Interviewer: The target is an archaeal dihydrofolate reductase, with this sequence: MSGTILAAVSPDRVIGRDGGIPWHYPGDLQRFKRLTLGHTIIMGRRTWESLPRKPLPGRRNLVLTSRPLDGVECFATLAEAVAAAEGELFFIGGARLYAEAFGVADCIDLVLVPDEVPVEGSVLFPHIPDGWVAGAAEPHPDEPALRLQRWRRG

The starting minibinder has this sequence: MISEEELAKKIEKLYLEAYEEAKKYGGAEKIFRKAIEEAGAELEKNLEDEKVLKQALEILEDTKEKIKGKENADEVKEIALNFLYMFFSL

Co-folded model of the target and the binder:
């Protein structure tokens, strides 16, 4: 099983605020689509509810929730969702899903946004546990203001 | 019948034309409300899936609400394009 955590984070690790994403980078949306298209995406219920279009087309959408939702594959636990997935798997948020996914993923693919967003009242990307090694920050191919940083197990 | 990519470009063009008009004459909220209604007509014409269409139209209504009271053309343009890109780019 191959699994990648995908997240865009501010300098203070903000990933969400006021029920949404507090920045706008179309090239990063294009990269997200390019990476995930044809594969499986896993998300928590709040992330599902925040999507402007659901399910996201061209991808197998899996939602972690204890209360099933109509029209989408739901699983009560991450282990069940991972067991049901085939091929490449992407963990796309929120914070609780990211925290659980550190135990299963083999890559953390961070988009580093320069936007400074207040920590108070925000949703934060969890601290990456020991055993993960940061790669070099590299230029984003489609957004000159953004950097990419991939983490792998040591 | 046009692809979603062609539809998105068509709506983007409506918004960019609205932007140029708003920059030139002011009245950004009113000009963009008209452009958003035109975008809605294009969505109704070109999206056959009722569920997808309903979601797209809800985004347009959210866009109209978010531009209420705003007259800065750059700000209104970014709000309108952001919702368009979120729907068609993900």
């Amino acid at each position: 099983m191959s699994g990648t955590i995908l997240a865009a984070v501010s300098p203070d690790r903000v990933i969400g605020r006021d029920g949404g994403i507090p920045w706008h980078y179309p090239g990063d949306l294009q990269r997200f689509k390019r990476l995930t298209l044809g594969h499986t995406i896993i998300m928590g219920r709040r992330t599902w509810e925040s999507l402007p279009r659901k399910p996201l087309p061209g991808r197998r959408n899996l939602v972690l929730t204890s209360r099933p939702l109509d029209g989408v594959e739901c699983f009560a636990t991450l282990a069940e969702a991972v067991a049901a997935a085939e091929g490449e798997l992407f963990f796309i948020g929120g914070a609780r899903l990211y925290a659980e996914a550190f135990g299963v993923a083999d890559c953390i693919d961070l988009v580093l946004v320069p936007d400074e967003v207040p920590v108070e009242g925000s949703v934060l990307f969890p601290h990456i546990p020991d055993g993960w090694v940061a790669g070099a920050a590299e230029p984003h191919p489609d957004e000159p203001a953004l950097r990419l940083q991939r983490w792998r197990r040591g | 019948m046009i692809s979603e990519e062609e539809l998105a470009k068509k709506i983007e063009k409506l918004y960019l034309e609205a932007y140029e008009e708003a920059k030139k004459y002011g009245g950004a909220e009113k000009i963009f409300r008209k452009a958003i209604e035109e975008a809605g007509a294009e969505l109704e014409k070109n999206l056959e899936d009722e569920k997808v269409l309903k979601q797209a139209l809800e985004i347009l209504e959210d866009t109209k609400e978010k531009i209420k009271g705003k007259e800065n053309a750059d700000e209104v343009k970014e709000i309108a394009l952001n919702f368009l890109y979120m729907f068609f780019s993900l």

Designer: All structures and binding outcomes here are computed predictions, not assay measurements.

Interviewer: Does F83M make the starting design a weaker binder?

Designer: No, it is predicted to make a stronger one. Neither Phe83 nor the more flexible Met83, on the binder's fourth helix, keeps steady contact with the target, so the contacts don't explain the gain. This candidate becomes the template, the design that further swaps build on.

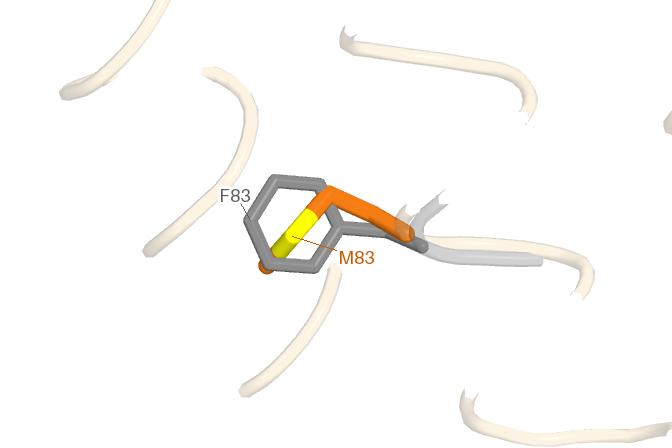
F83M is shown with the old side chain gray and the new one orange; target residues, otherwise blue, are too distant to appear. Each close-up shows one of several predicted models, with close polar atoms joined by dashes; some don't hold up in repeat predictions, and the text doesn't count them.

Interviewer: If Q55E were adopted, would it be worth keeping?

Designer: No, predicted binding declines. Gln55, on the binder's third helix, hydrogen-bonds to the backbone of target Lys54. Glu55 only grazes that loop, probably because a carboxylate cannot donate a hydrogen bond as an amide can. Binder Lys51 picks up a bond to the same backbone, apparently without making up the loss.

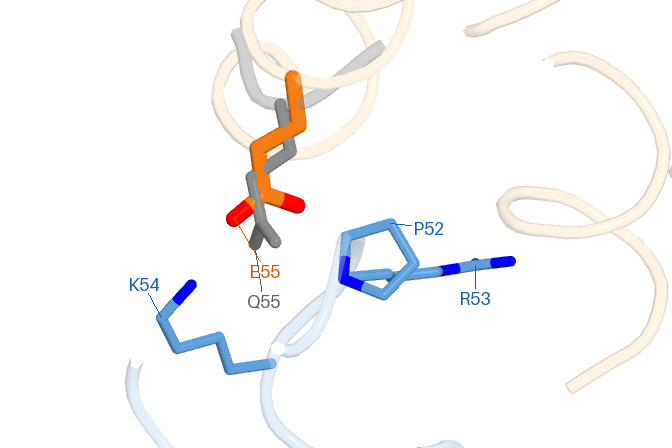
Q55E is shown with target Pro52, Arg53 and Lys54.

Interviewer: Does F88W lose or gain affinity relative to the template?

Designer: It loses a great deal of predicted affinity. Binder Phe88 only brushes target Lys33, and with tryptophan there the binder cannot be placed reliably. The larger ring may not fit, but there are no dependable contacts to confirm that.

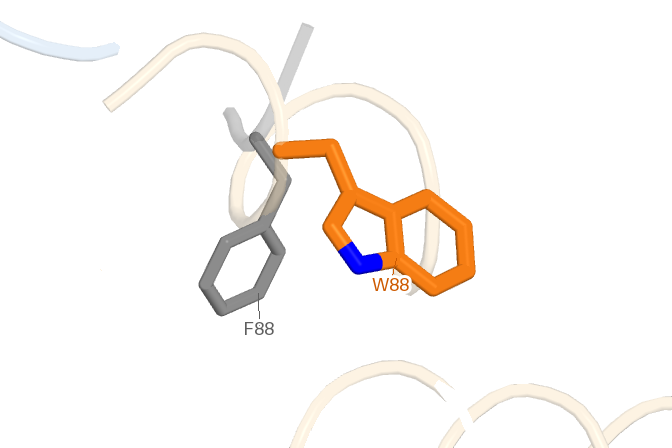
F88W is laid onto the template's pose, with no target residue near enough to draw.

Interviewer: Does N82K/F87Y weaken binding?

Designer: Yes, the prediction is far weaker. Binder Lys82 still lies against target His24 but lacks the hydrogen bond Asn82 makes to it. Binder Tyr87 rests on target Arg53, as Phe87 does. This candidate alone cannot divide the blame between the swaps.

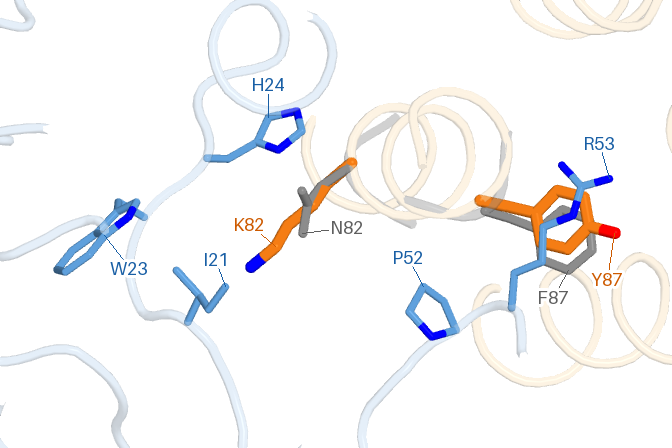
N82K/F87Y is shown with target Ile21, Trp23, His24, Pro52 and Arg53.

Interviewer: Would S89V be worth keeping?

Designer: Not especially; modelled binding barely changes. Ser89, in the binder's tail, sits against target Leu29, and valine reaches target Gln30 as well. The added contact brings no clear benefit, so the template keeps serine.

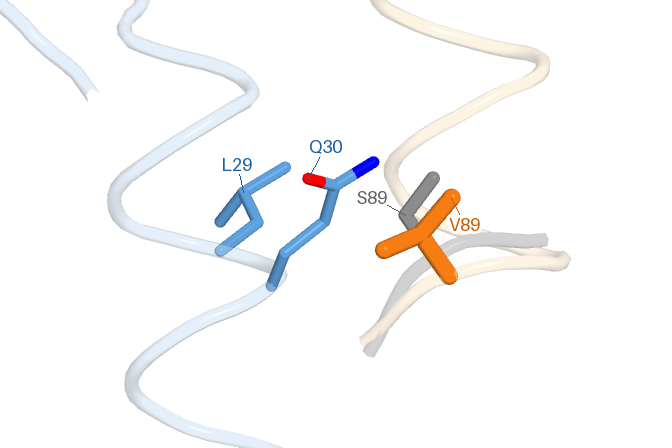
S89V is shown with target Leu29 and Gln30.

Interviewer: Does K51E/V52F lose or gain affinity?

Designer: It is predicted to lose affinity. Binder Lys51 lightly touches target Lys54 and Pro55, while Glu51 has no lasting contact. Binder Phe52 lies against target Arg53, which Val52 hardly reaches. Either swap, or both, could account for the decline.

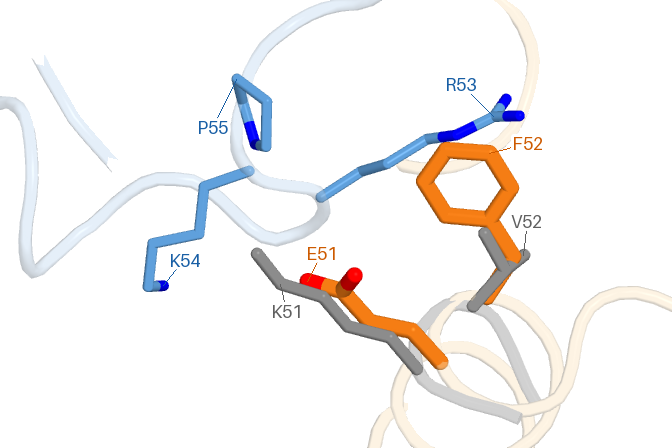
K51E/V52F is shown with target Arg53, Lys54 and Pro55.

Interviewer: Does Q55L/S89L make a weaker binder?

Designer: Yes, weaker in the prediction. Binder Leu55 has no polar side chain to bond with the backbone of target Lys54. Binder Leu89 spreads over target Pro26, Leu29 and Gln30, while its neighbour Leu90 leaves target Leu29 and Pro52 for Leu56. The lost hydrogen bond echoes Q55E, though the rearranged tail may matter too.

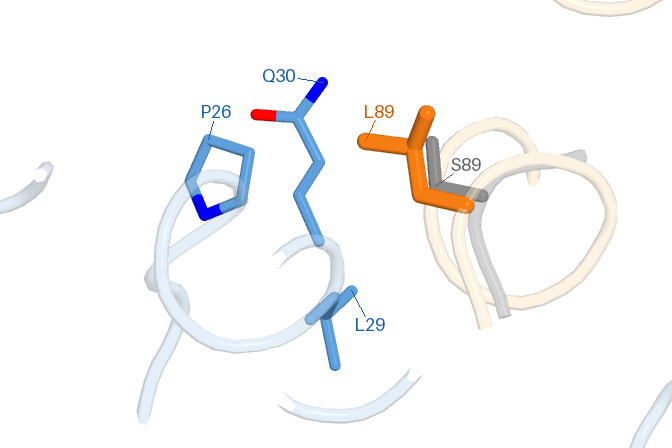
The S89L swap is shown with target Pro26, Leu29 and Gln30.

Interviewer: If I59A were adopted, would it be worth keeping?

Designer: Yes, predicted binding improves greatly. Binder Ile59 rests on target Pro52, which alanine scarcely reaches. However, binder Met83 and Phe87 now settle on that proline, and binder Leu90 shifts from it to target Leu56. The bulky isoleucine may have been holding the fourth helix away from this loop. Ala59 joins Met83 in the template.

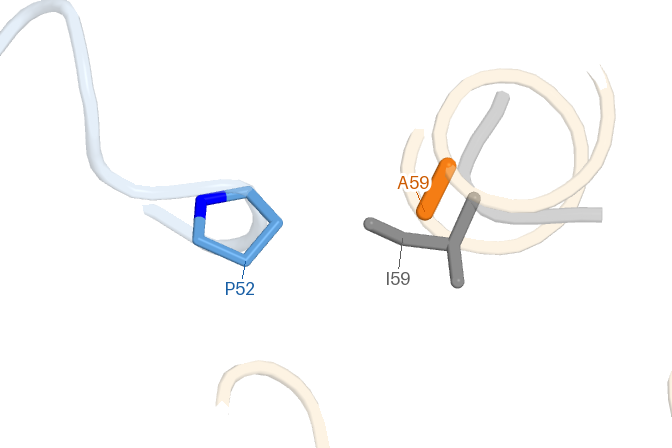
I59A is shown with target Pro52.

Interviewer: Does F87Y alone lose or gain affinity against this template?

Designer: It loses heavily in the prediction. Binder Tyr87 contacts target Pro52 and Arg53 just as Phe87 does, and binder Leu81 even gains contact with target His24, so the contacts don't explain it. The added hydroxyl may be costly to bury. This swap could also account for much of the N82K/F87Y loss.

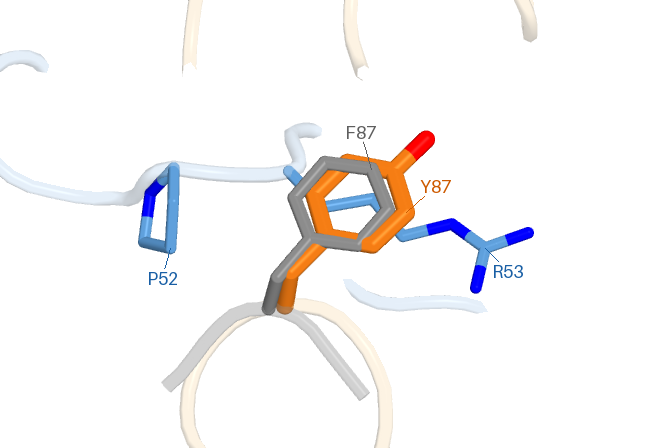
F87Y is shown with target Pro52 and Arg53.

Interviewer: Does F87R weaken binding?

Designer: Yes, it is predicted to be far weaker, and no trustworthy bound arrangement emerges. The swap replaces a nonpolar ring lying on target Pro52 and Arg53 with a positive charge, which that arginine could repel. Together with the tyrosine result, this suggests the spot tolerates polar groups poorly.

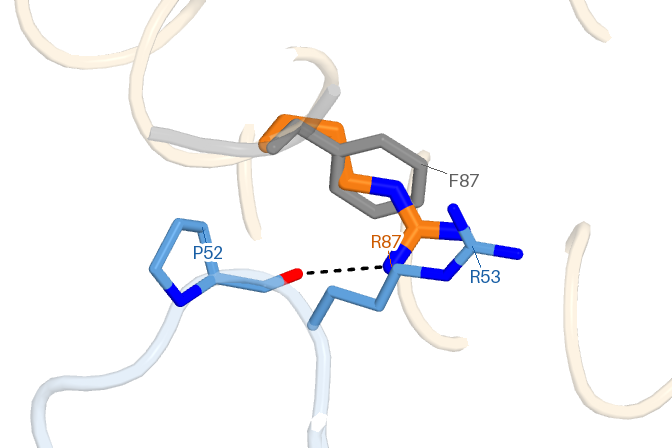
F87R is shown with target Pro52 and Arg53.

Interviewer: Would V52F be worth keeping on its own?

Designer: No, computed binding declines. Binder Phe52 again leans on target Arg53, where valine makes only glancing contact. An aromatic ring can pair well with arginine, so the cause of the loss is unclear, but it occurs without K51E.

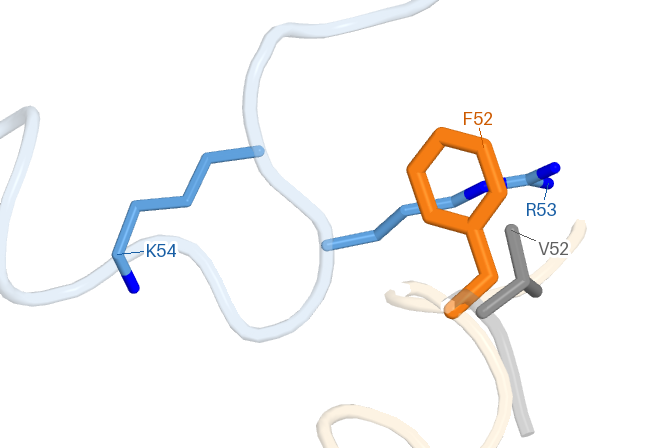
V52F is shown with target Arg53 and Lys54.

Interviewer: Does Q55D lose or gain affinity?

Designer: It loses predicted affinity. In this template, binder Gln55 lies along target Arg53 and bonds to the backbone of target Lys54. The shorter Asp55 only skims the loop, and binder Lys51 again takes up a backbone bond. Glutamate, leucine and aspartate all lack glutamine's hydrogen-bond donor, which is the likely common thread.

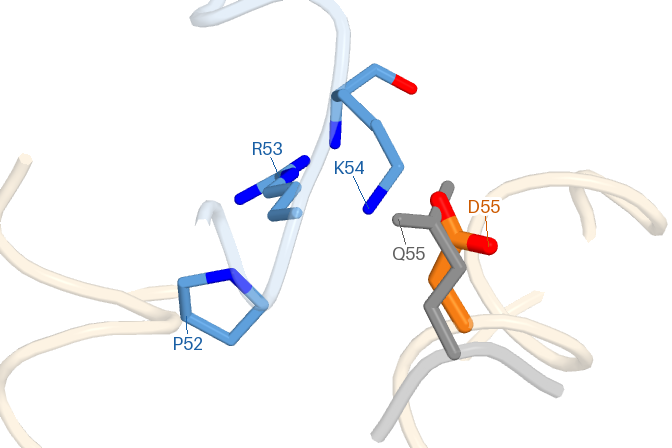
Q55D is shown with target Pro52, Arg53 and Lys54.

Interviewer: Does D62R/E78R make a weaker binder?

Designer: No, a stronger one by prediction. Binder Asp62 has no stable contact, whereas the longer Arg62 hydrogen-bonds to the backbone of target Ser50. Binder Arg78 lies on target Pro22 and Trp23, where Glu78 lay on His24. Binder Lys66 also gains a bond to the backbone of target Asp18, and binder Leu81 meets target His24. Neither swap can be credited alone, and both enter the template.

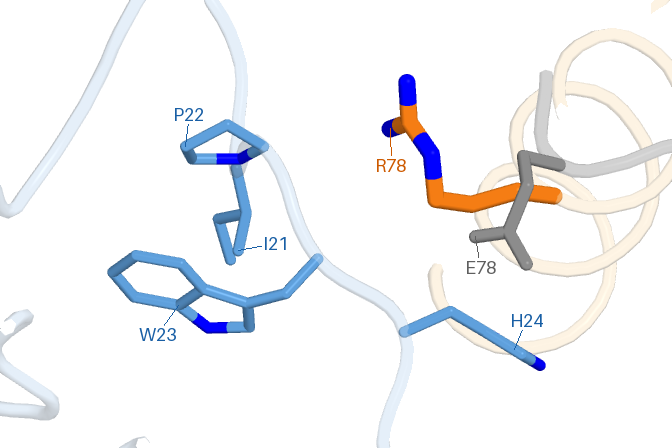
The E78R swap is shown with target Ile21, Pro22, Trp23 and His24.

Interviewer: If L90V were adopted, would it be worth keeping?

Designer: Yes, modelled binding improves. At the binder's last position, both residues nestle against target Leu29, Phe32 and Leu56, and both bond through their backbone to target Arg59. The unchanged contacts leave the gain unexplained, though the compact valine may fit this hydrophobic patch more comfortably. Val90 is carried forward.

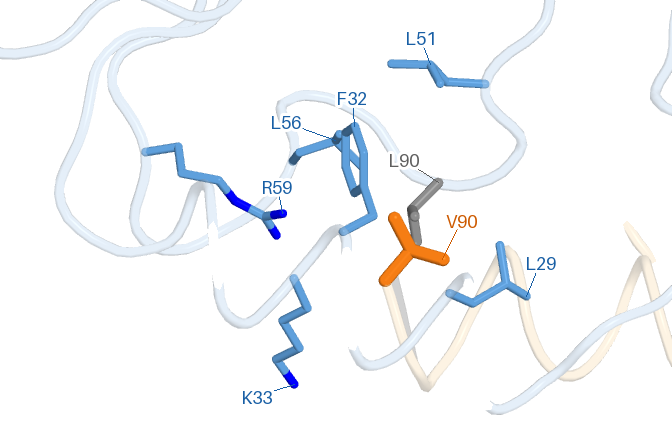
L90V is shown with target residues including Leu29, Phe32, Leu56 and Arg59.

Interviewer: Does N82K alone lose or gain affinity?

Designer: It is expected to lose affinity. Binder Asn82 now hydrogen-bonds to target His24 and the backbone of target Trp23. Lysine trades those bonds for one to the backbone of target Ile21 and lies against Ile21 and His24, while binder Leu81 loses touch with that histidine. The short amide seems better matched to this loop.

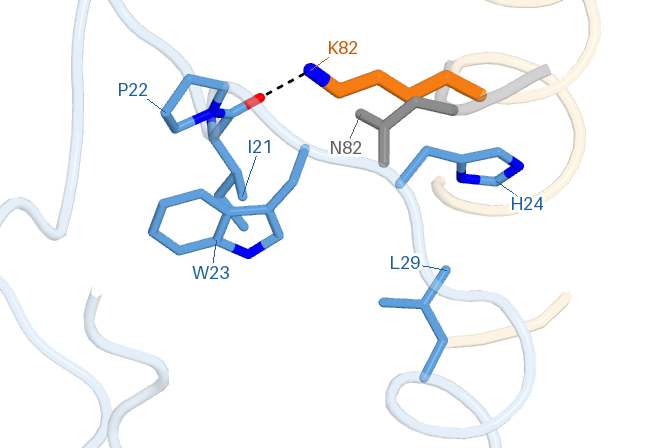
N82K is shown with target residues including Ile21, Trp23 and His24.

Interviewer: Does V90G weaken binding?

Designer: Yes, predicted binding is weaker. Binder Gly90 keeps the backbone bond to target Arg59 but has no side chain to cover target Leu29, Phe32 and Leu56. Valine's advantage over leucine therefore seems to be a matter of fit, with some hydrophobic bulk still needed.

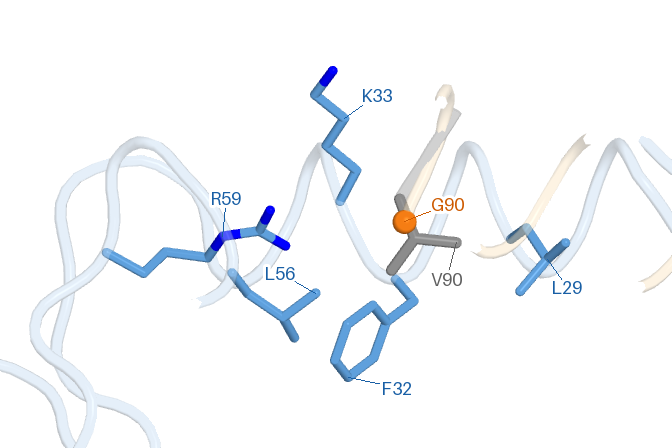
V90G is shown with target Leu29, Phe32, Lys33, Leu56 and Arg59.

Interviewer: Would V52E be worth keeping?

Designer: Not especially; computed binding stays about level. Binder Glu52 forms a salt bridge with target Arg53, which valine only brushes. The attraction may be offset by the cost of stripping water from the charges, and that arginine already has a partner in binder Glu4. The template keeps Val52.

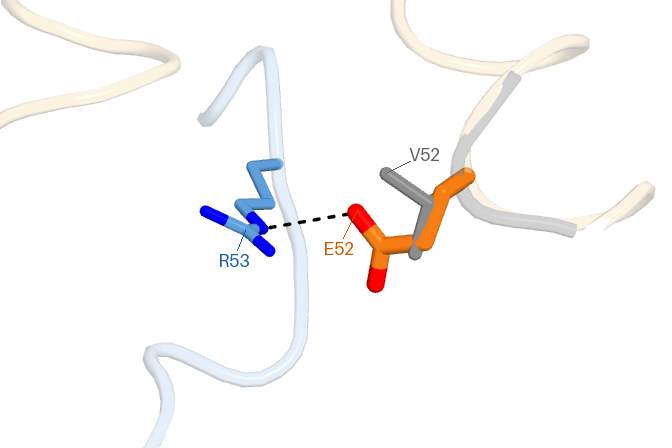
V52E is shown with target Arg53.

Interviewer: Does M83G lose or gain affinity?

Designer: It suffers a large predicted loss. Binder Met83 rests on target Pro52 in this template, and glycine gives up that contact. Binder Arg62 also loses its bond to target Ser50, and binder Leu81 parts from target His24. Glycine may both leave a cavity and loosen the fourth helix, which would explain the wider disruption. Met83 stays.

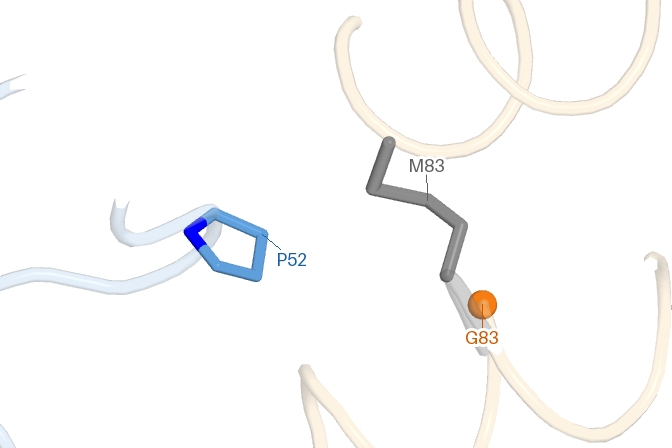
M83G is shown with target Pro52.

Interviewer: Which candidate is best overall?

Designer: The one carrying I59A/D62R/E78R/F83M/L90V. It is predicted to bind far better than the starting design, with a confidently modelled interface. Its sequence is: MISEEELAKKIEKLYLEAYEEAKKYGGAEKIFRKAIEEAGAELEKNLEDEKVLKQALEALERTKEKIKGKENADEVKRIALNMLYMFFSV

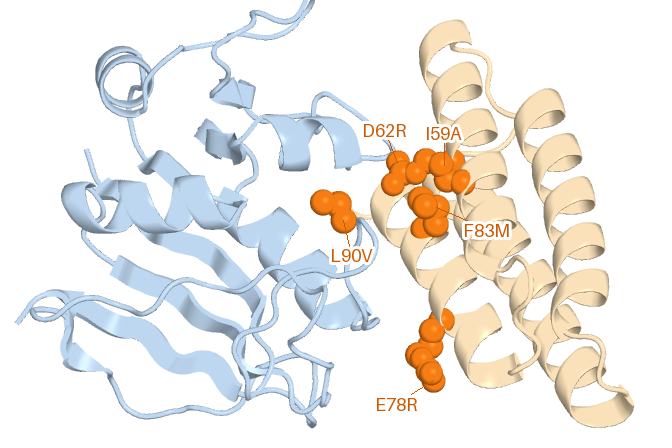
The whole complex shows the target in pale blue and the binder in pale orange, with the I59A/D62R/E78R/F83M/L90V side chains as orange spheres.

Interviewer: What does this target want from a binder?

Designer: The predictions favor nonpolar cover for target Pro52, supplied by binder Met83 and Phe87, with a small Ala59 that appears to leave them room. At binder position 90, they favor valine over leucine or glycine against target Leu29, Phe32 and Leu56.

Around that packing, they favor hydrogen bonds, many to the target's backbone. Amides suit binder Gln55, which reaches target Lys54, and binder Asn82, which reaches target Trp23 and His24. Arginines at binder positions 62 and 78 help as a pair. Binder Glu4, Tyr85 and Met86 also sit in the interface, but no swap tests them.

The predictions disfavor tyrosine or arginine at binder position 87, tryptophan at 88, glycine at 83 or 90, phenylalanine at 52, lysine at 82 and acids at 55. Extra contact alone is no reason to keep a swap: valine at 89 and a salt bridge from 52 both leave predicted binding about where it was.